Q: The target is an MPN domain-containing protein from the Bacteroidota/Chlorobiota group.

Target sequence: MTKEFHTNISQITLQYQRKVKANERPKISSALRAYQLFRANWDDMTINLFEEFKILLLDRNNCCMGIVPIAKGGVSGVTVDPKLIFASALKARACGIILGHNHPSGGLKASSADKAITRKIVQGAHYLDISILDHLIVTDDEYYSMADDNLVSFTL

Starting minibinder: GRRRLERLFQAFLAVLLDYYKDDPEKVQALAAELENSGLSARERIQLIAEFAVEALDDGDLEVAEKIFDILMDFIEAAIEDDEEFSQ

Computed backbone of the complex, before any changes:
């Protein structure tokens, strides 16, 4: 009769879990403030072990709505799916995004792949009326801001 | 190019027509959108994004995934067709 195919899979949590009232959201006024939010919400056990890519979602006042993990264990060139970034931002109704990834080595140099994916995300976000404000490389005690260094154009 | 953008938009509309087939008012509204030839690529992207989020909000994850896949392909095609980005 029946042969069942059991497909218990995790539902992707594009769910926005509101932990902080809107008037209590931290304002991101600088790359340093963005780094502080990434660092405080990055696992101390993994920040020096493997690469992760995460995003901060911003409301219309540039206040942080939350952090979303996007990818783990990246390799040069193709570690990040823009679909998950944009789906997360659209579901949360974010107006802005700050990109971030760690370098376990402690190095702060952006690769050509890092720049290429940043440009691709900026181009796509333009069509969605979502601002990409920066891409930070983070370590356990330092950061590098691509926007502050004008490494990539974040305005179109 | 423009043929790919039109094909992708038609695929999106087919998903919507199936999703709302039991709602005549929604079908009529969608038919009016089909007759509106003036939508830019940007406006079409924003329309597709609105329905992708609506499907997520309704909890229909299979439909939402289909619409998000079309959205990503459409954006990619729009970037390839846009001289500001392809230069």
């Amino acid at each position: 009769m029946t042969k069942e195919f059991h497909t218990n899979i995790s539902q992707i949590t594009l769910q926005y879990q509101r932990k902080v009232k809107a008037n209590e959201r931290p304002k991101i006024s600088s790359a340093l403030r963005a780094y502080q939010l990434f660092r405080a919400n990055w696992d101390d056990m993994t920040i020096n072990l493997f690469e992760e890519f995460k995003i901060l979602l911003l409301d219309r006042n540039n206040c942080c709505m939350g952090i979303v993990p996007i990818a783990k264990g990246g390799v040069s060139g193709v570690t990040v799916d823009p679909k998950l970034i944009f789906a997360s931002a659209l579901k949360a109704r974010a107006c802005g995004i700050i990109l971030g990834h760690n370098h376990p080595s402690g190095g702060l140099k952006a690769s050509s792949a890092d720049k290429a994916i940043t440009r691709k995300i900026v181009q796509g976000a333009h069509y969605l009326d979502i601002s990409i404000l920066d891409h930070l490389i983070v370590t356990d005690d330092e950061y590098y801001s691509m926007a502050d260094d004008n490494l990539v154009s974040f305005t179109l | 190019g423009r043929r790919r953008l039109e094909r992708l938009f038609q695929a999106f509309l087919a998903v919507l027509l199936d999703y709302y087939k039991d709602d005549p008012e929604k079908v009529q509204a969608l038919a009016a959108e089909l007759e509106n030839s003036g939508l830019s690529a940007r406006e079409r992207i924003q329309l597709i994004a609105e329905f992708a989020v609506e499907a997520l909000d309704d909890g229909d994850l299979e439909v939402a995934e289909k619409i998000f896949d079309i959205l990503m392909d459409f954006i990619e095609a729009a970037i390839e067709d846009d001289e500001e980005f392809s230069q």

A: All structures and binding outcomes here are computer predictions, based on how a model rates the interface, rather than measurements.

Q: The first design makes the replacement E65D in the binder's fourth helix, where Glu65 has no consistent contact with the target. What happens?

A: The modelled interaction gets stronger, making this the best design so far. Asp65 forms a salt bridge with the target's Lys83, and the backbone of binder Ala78 gains a hydrogen bond to target Tyr127. The shorter side chain probably holds the same negative charge in a better place.

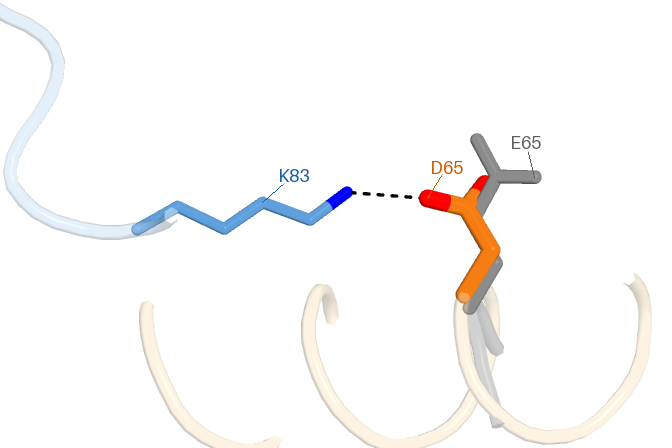
Close-up of E65D with target Lys83, showing the old side chain in gray, the new one in orange and the target in blue. The close-ups each come from a single predicted structure, whose polar contacts are dashed; the text goes by what most predictions agree on, which may be fewer bonds.

Q: Arg42, in the binder's third helix, hydrogen-bonds to the target's His126, lies against its Tyr127 and forms a salt bridge with its Asp129. What does R42K do?

A: It ranks higher and is carried forward. Lys42 gives up the bonds to His126 but keeps the other contacts. Binder Gln46 now hydrogen-bonds to the backbone of target Tyr127, and binder Ile75 meets target Gly124. The slimmer lysine may let its neighbours settle closer while preserving the charge pair.

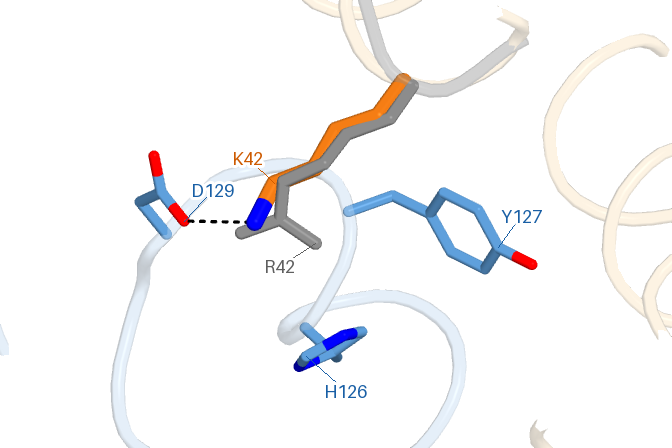
Close-up of R42K with target His126, Tyr127 and Asp129.

Q: Next come S40T, A52G and L71M together. The binder's Ser40, in a loop, and Ala52, in helix three, make no regular target contact, while its Leu71, in helix four, only grazes target Leu90 and Leu128.

A: This is expected to be a stronger binder, and it becomes the best design so far. Met71 rests against both leucines, while Thr40 and Gly52 stay out of contact. Binder Val53 also gains target Lys91, and binder Ile75 gains target Tyr127. Flexible methionine plausibly fills the hydrophobic patch better, but no replacement can be credited individually.

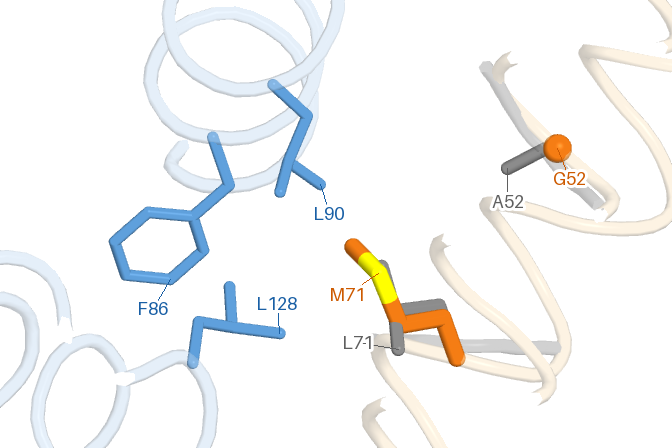
Close-up of L71M and A52G with target Phe86, Leu90 and Leu128.

Q: What about A49R, D65S and F68Y? Binder Ala49, in helix three, touches target Leu90. In helix four, Asp65 pairs with target Lys83, and Phe68 leans on target Lys83 and Ala87.

A: The design ranks far lower and is dropped. The model finds no reliable placement for the binder, so new contacts cannot be described. A bulky charge beside Leu90, a lost salt bridge or an added hydroxyl at the interface could each contribute.

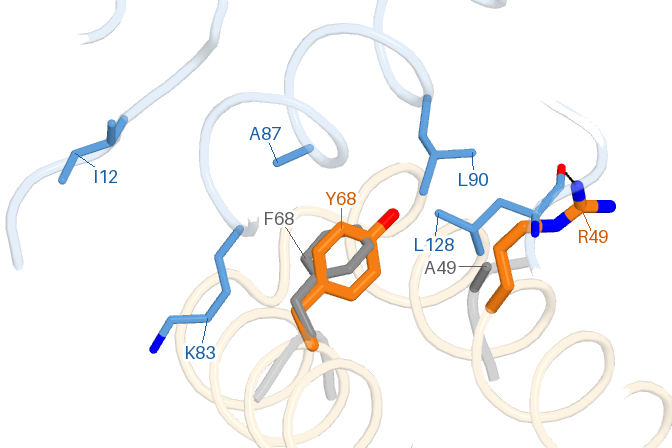
Close-up of F68Y and A49R with target Ile12, Lys83, Ala87, Leu90 and Leu128.

Q: Returning to the best design so far, binder Lys42 contacts target Tyr127 and Asp129. How does K42N fare?

A: The modelled interaction gets weaker, so lysine stays. Asn42 loses the salt bridge and merely brushes Tyr127. Arginine and lysine both offer length and positive charge, which this position seems to need.

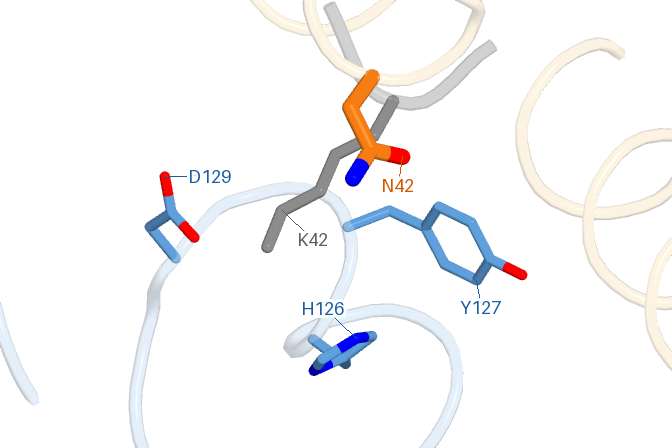
Close-up of K42N with target His126, Tyr127 and Asp129.

Q: Another design combines I45W, D57E and D65T. In the binder's third helix, Ile45 sits against target Tyr127 and Asp57 pairs with target Lys91, while binder Asp65 pairs with target Lys83. What is predicted?

A: It is expected to be a far weaker binder and is set aside. Its position on the target is too uncertain to read contacts from. Tryptophan may crowd Tyr127, glutamate may misplace the charge, and threonine cannot form a salt bridge. Both designs that remove Asp65 rank far lower, but each has other replacements that could be responsible.

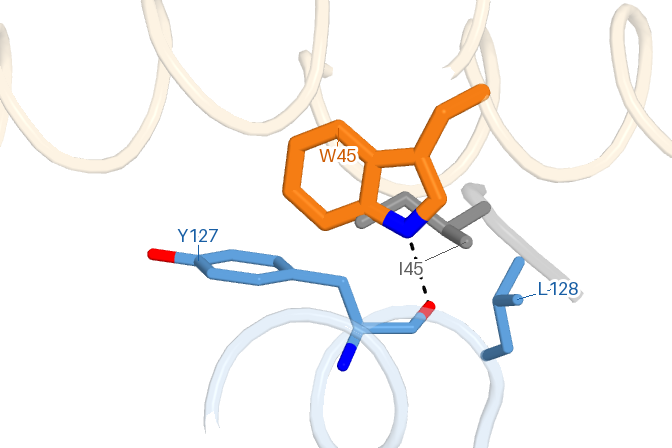
Close-up of I45W with target Tyr127 and Leu128.

Q: What does A49Y do alone, where the binder's alanine touches target Leu90?

A: The modelled interaction gets much weaker, and alanine is retained. Tyr49 still touches Leu90, so the contacts alone do not explain the drop. The ring may be too large for the space between helix and target.

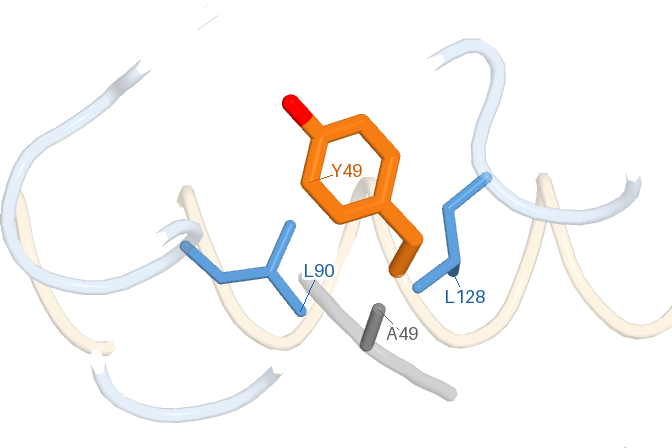
Close-up of A49Y with target Leu90 and Leu128.

Q: Ala31, in the binder's second helix, does not engage the target. Does A31M matter?

A: The design ranks about the same and is not kept. Met31 makes no contact either, so its added hydrophobic surface apparently has no partner.

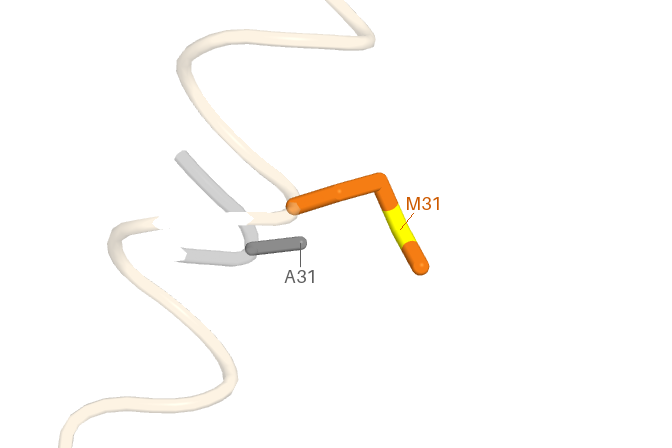
Close-up of A31M, with no target residue near enough to draw.

Q: Binder Phe85, in helix four, initially touches target Gln123, His126, Tyr127 and Leu156, but has no lasting contact in the best design so far. What about F85A?

A: Predicted binding is essentially unchanged, and Phe85 stays. Ala85 is also out of contact, suggesting that the interface at this stage does not depend on the ring.

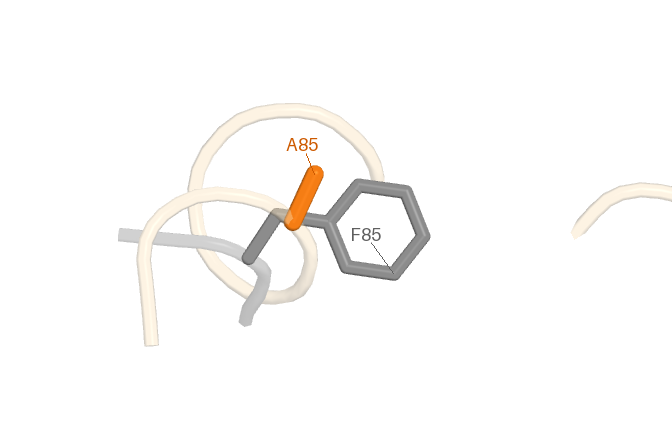
Close-up of F85A, with no target residue near enough to draw.

Q: E62A removes a charge from the binder's fourth helix, at a position without a regular target partner. What follows?

A: The modelled interaction holds level, so the replacement is not adopted. Ala62 finds no partner either, and the charge seems to contribute little.

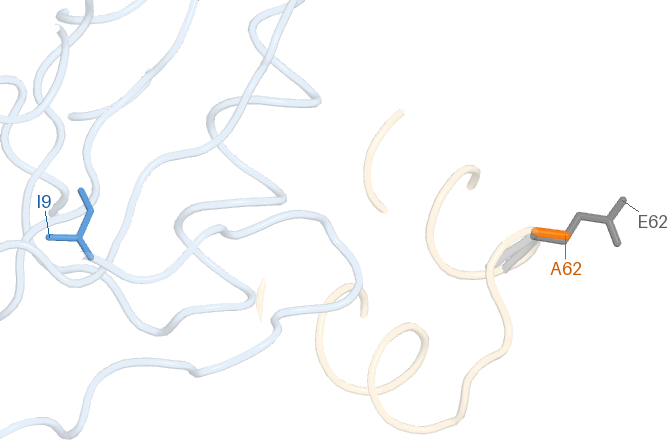
Close-up of E62A with target Ile9.

Q: Binder Asp69, in the same helix, forms a salt bridge with target Lys83. How does D69N compare?

A: It ranks about the same, and Asp69 remains. Asn69 hydrogen-bonds to Lys83 instead. A neutral polar partner may suffice here, perhaps because binder Asp65 supplies a negative charge nearby.

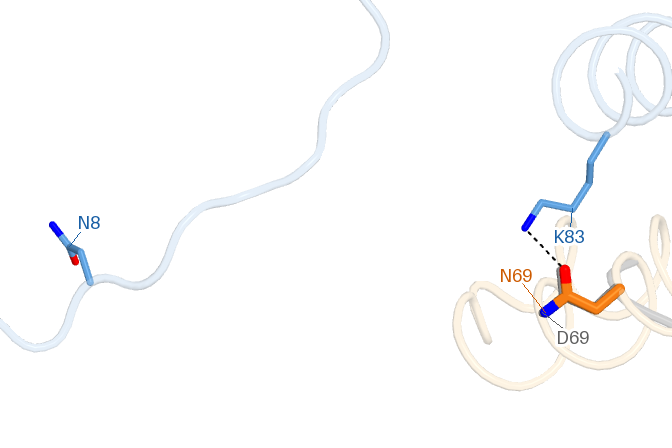
Close-up of D69N with target Asn8 and Lys83.

Q: And L61V, early in the binder's fourth helix, where leucine has no persistent target contact?

A: This is expected to be a similar binder and is not carried forward. Val61 also lacks such contact, which probably explains why its smaller size matters little.

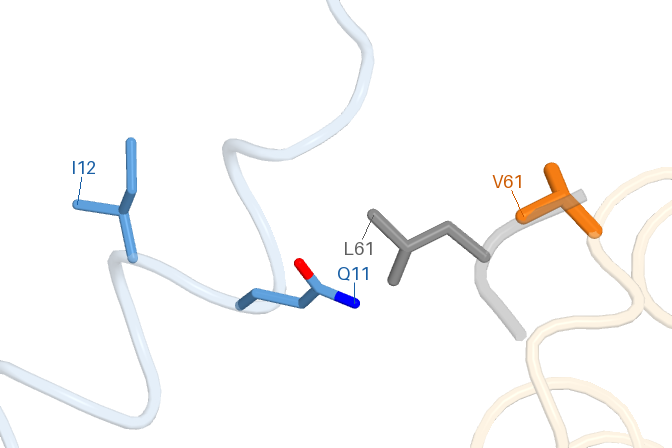
Close-up of L61V with target Gln11 and Ile12.

Q: Binder Val53, in helix three, nestles against target Leu90 and Lys91. What does V53N bring?

A: The design ranks lower, so valine is kept. Asn53 still touches Leu90 and hydrogen-bonds to its backbone, but loses Lys91. The new bond apparently cannot make up for a nonpolar fit against the leucine and the lysine's hydrocarbon stem.

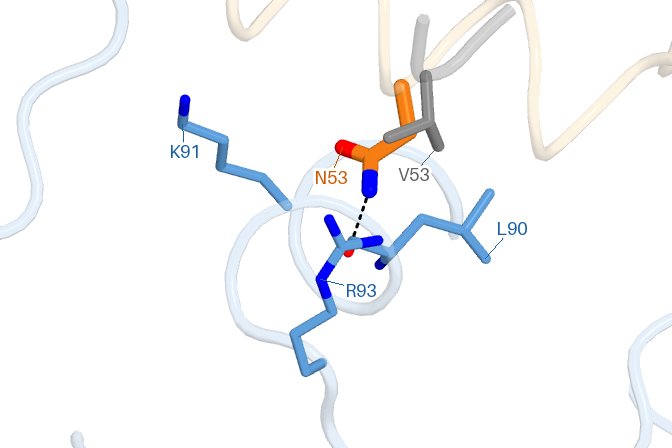
Close-up of V53N with target Leu90, Lys91 and Arg93.

Q: R7E reverses a charge in the binder's first helix, where Arg7 is clear of the target. Any effect?

A: The modelled interaction is about as strong as before, and Arg7 stays. Glu7 is likewise clear of the target, probably too distant for its charge to count.

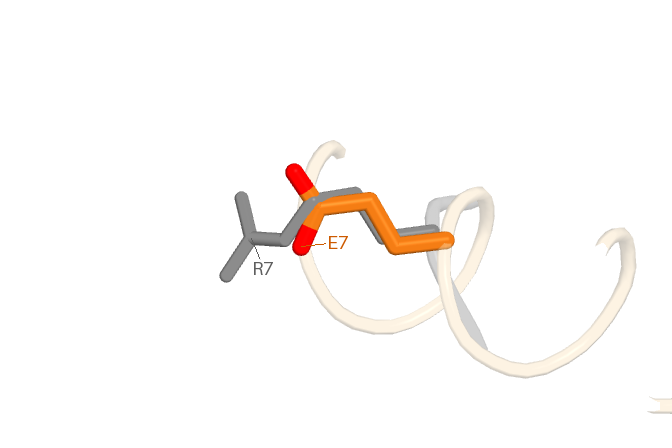
Close-up of R7E, with no target residue near enough to draw.

Q: Binder Gln10, also in helix one, has no target partner. What happens with Q10R?

A: The ranking hardly moves, and the replacement is left out. Arg10 gains no contact, consistent with this part of the helix lying outside the interface.

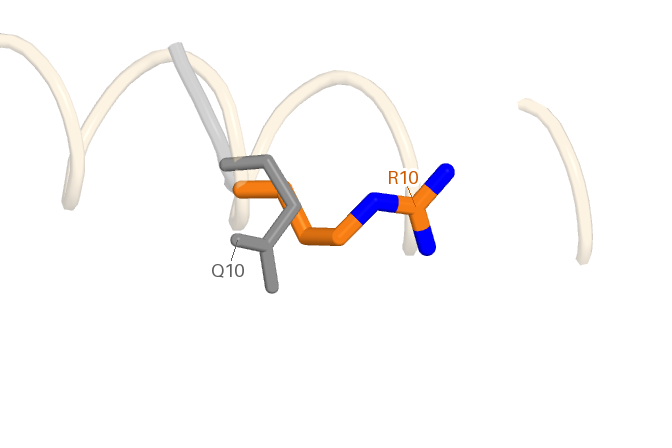
Close-up of Q10R, with no target residue near enough to draw.

Q: Binder Glu62 still has no regular contact. How does E62R turn out?

A: It ranks about the same, leaving the best design so far unchanged. Arg62 forms no lasting contact. With negative, neutral and positive side chains faring alike, this position appears tolerant.

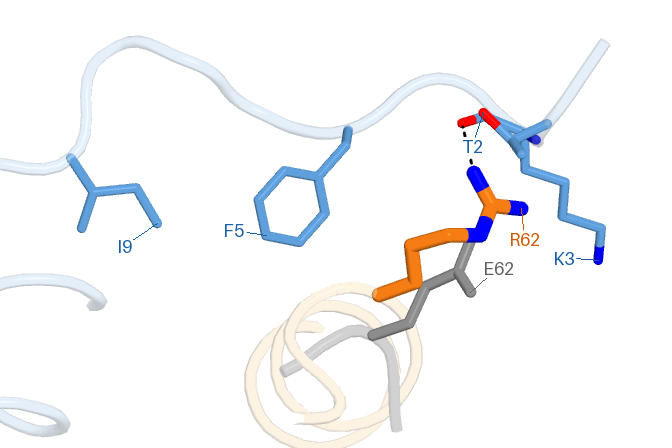
Close-up of E62R with target Thr2, Lys3, Phe5 and Ile9.

Q: A49V enlarges the binder's alanine against target Leu90 by two methyl groups. What is the result?

A: It is expected to be a much weaker binder and is discarded. Val49 still touches Leu90, but binder Val53 loses target Leu90 and Lys91, and binder Gln46 loses its bond to the backbone of target Tyr127. Together with the tyrosine result, this suggests a tight space where even modest bulk displaces the helix.

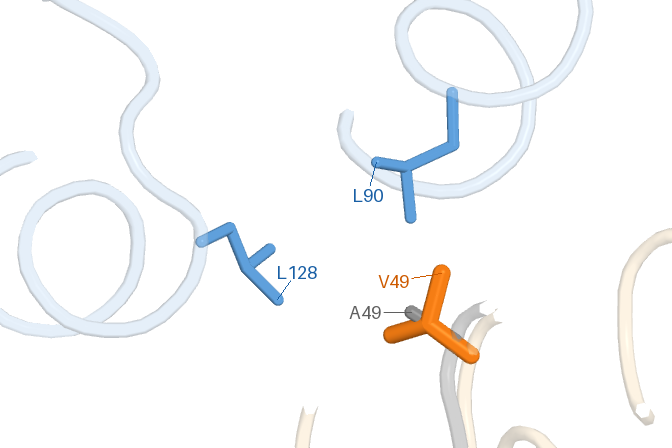
Close-up of A49V with target Leu90 and Leu128.

Q: Which design is best overall?

A: The one carrying E65D, R42K, S40T, A52G and L71M. It ranks far higher than the starting design, and its interface is predicted with confidence.

Final sequence: GRRRLERLFQAFLAVLLDYYKDDPEKVQALAAELENSGLTAKERIQLIAEFGVEALDDGDLEVADKIFDIMMDFIEAAIEDDEEFSQ

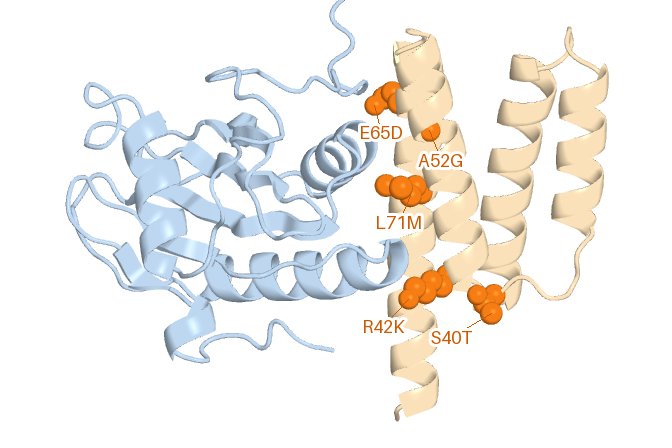
The whole final complex, with the target in pale blue, the binder in pale orange and side chains that differ from the start as orange spheres.

Q: What does this target want from a binder?

A: The predictions favor a close hydrophobic fit from helices three and four. Binder Ala49, Val53 and Met71 cover target Leu90, while binder Phe68 and Met72 lie along the target's stretch from Pro82 to Ala87. Binder Ile45, Ile75, Ala78 and Ile79 surround target Tyr127, with hydrogen bonds from binder Gln46 and Asp82. Many of these positions are never varied alone, so their ideal side chains remain open.

Around that core, the predictions favor complementary charges: binder Lys42 for target Asp129, binder Asp57 for target Lys91, and binder Asp65 for target Lys83, assisted by aspartate or asparagine at binder position 69.

On the binder, they argue against enlarging Ala49, putting polar asparagine at 53 or using a short, neutral residue at 42. The replacements tried at binder positions 7, 10, 31, 61, 62 and 85 make little predicted difference.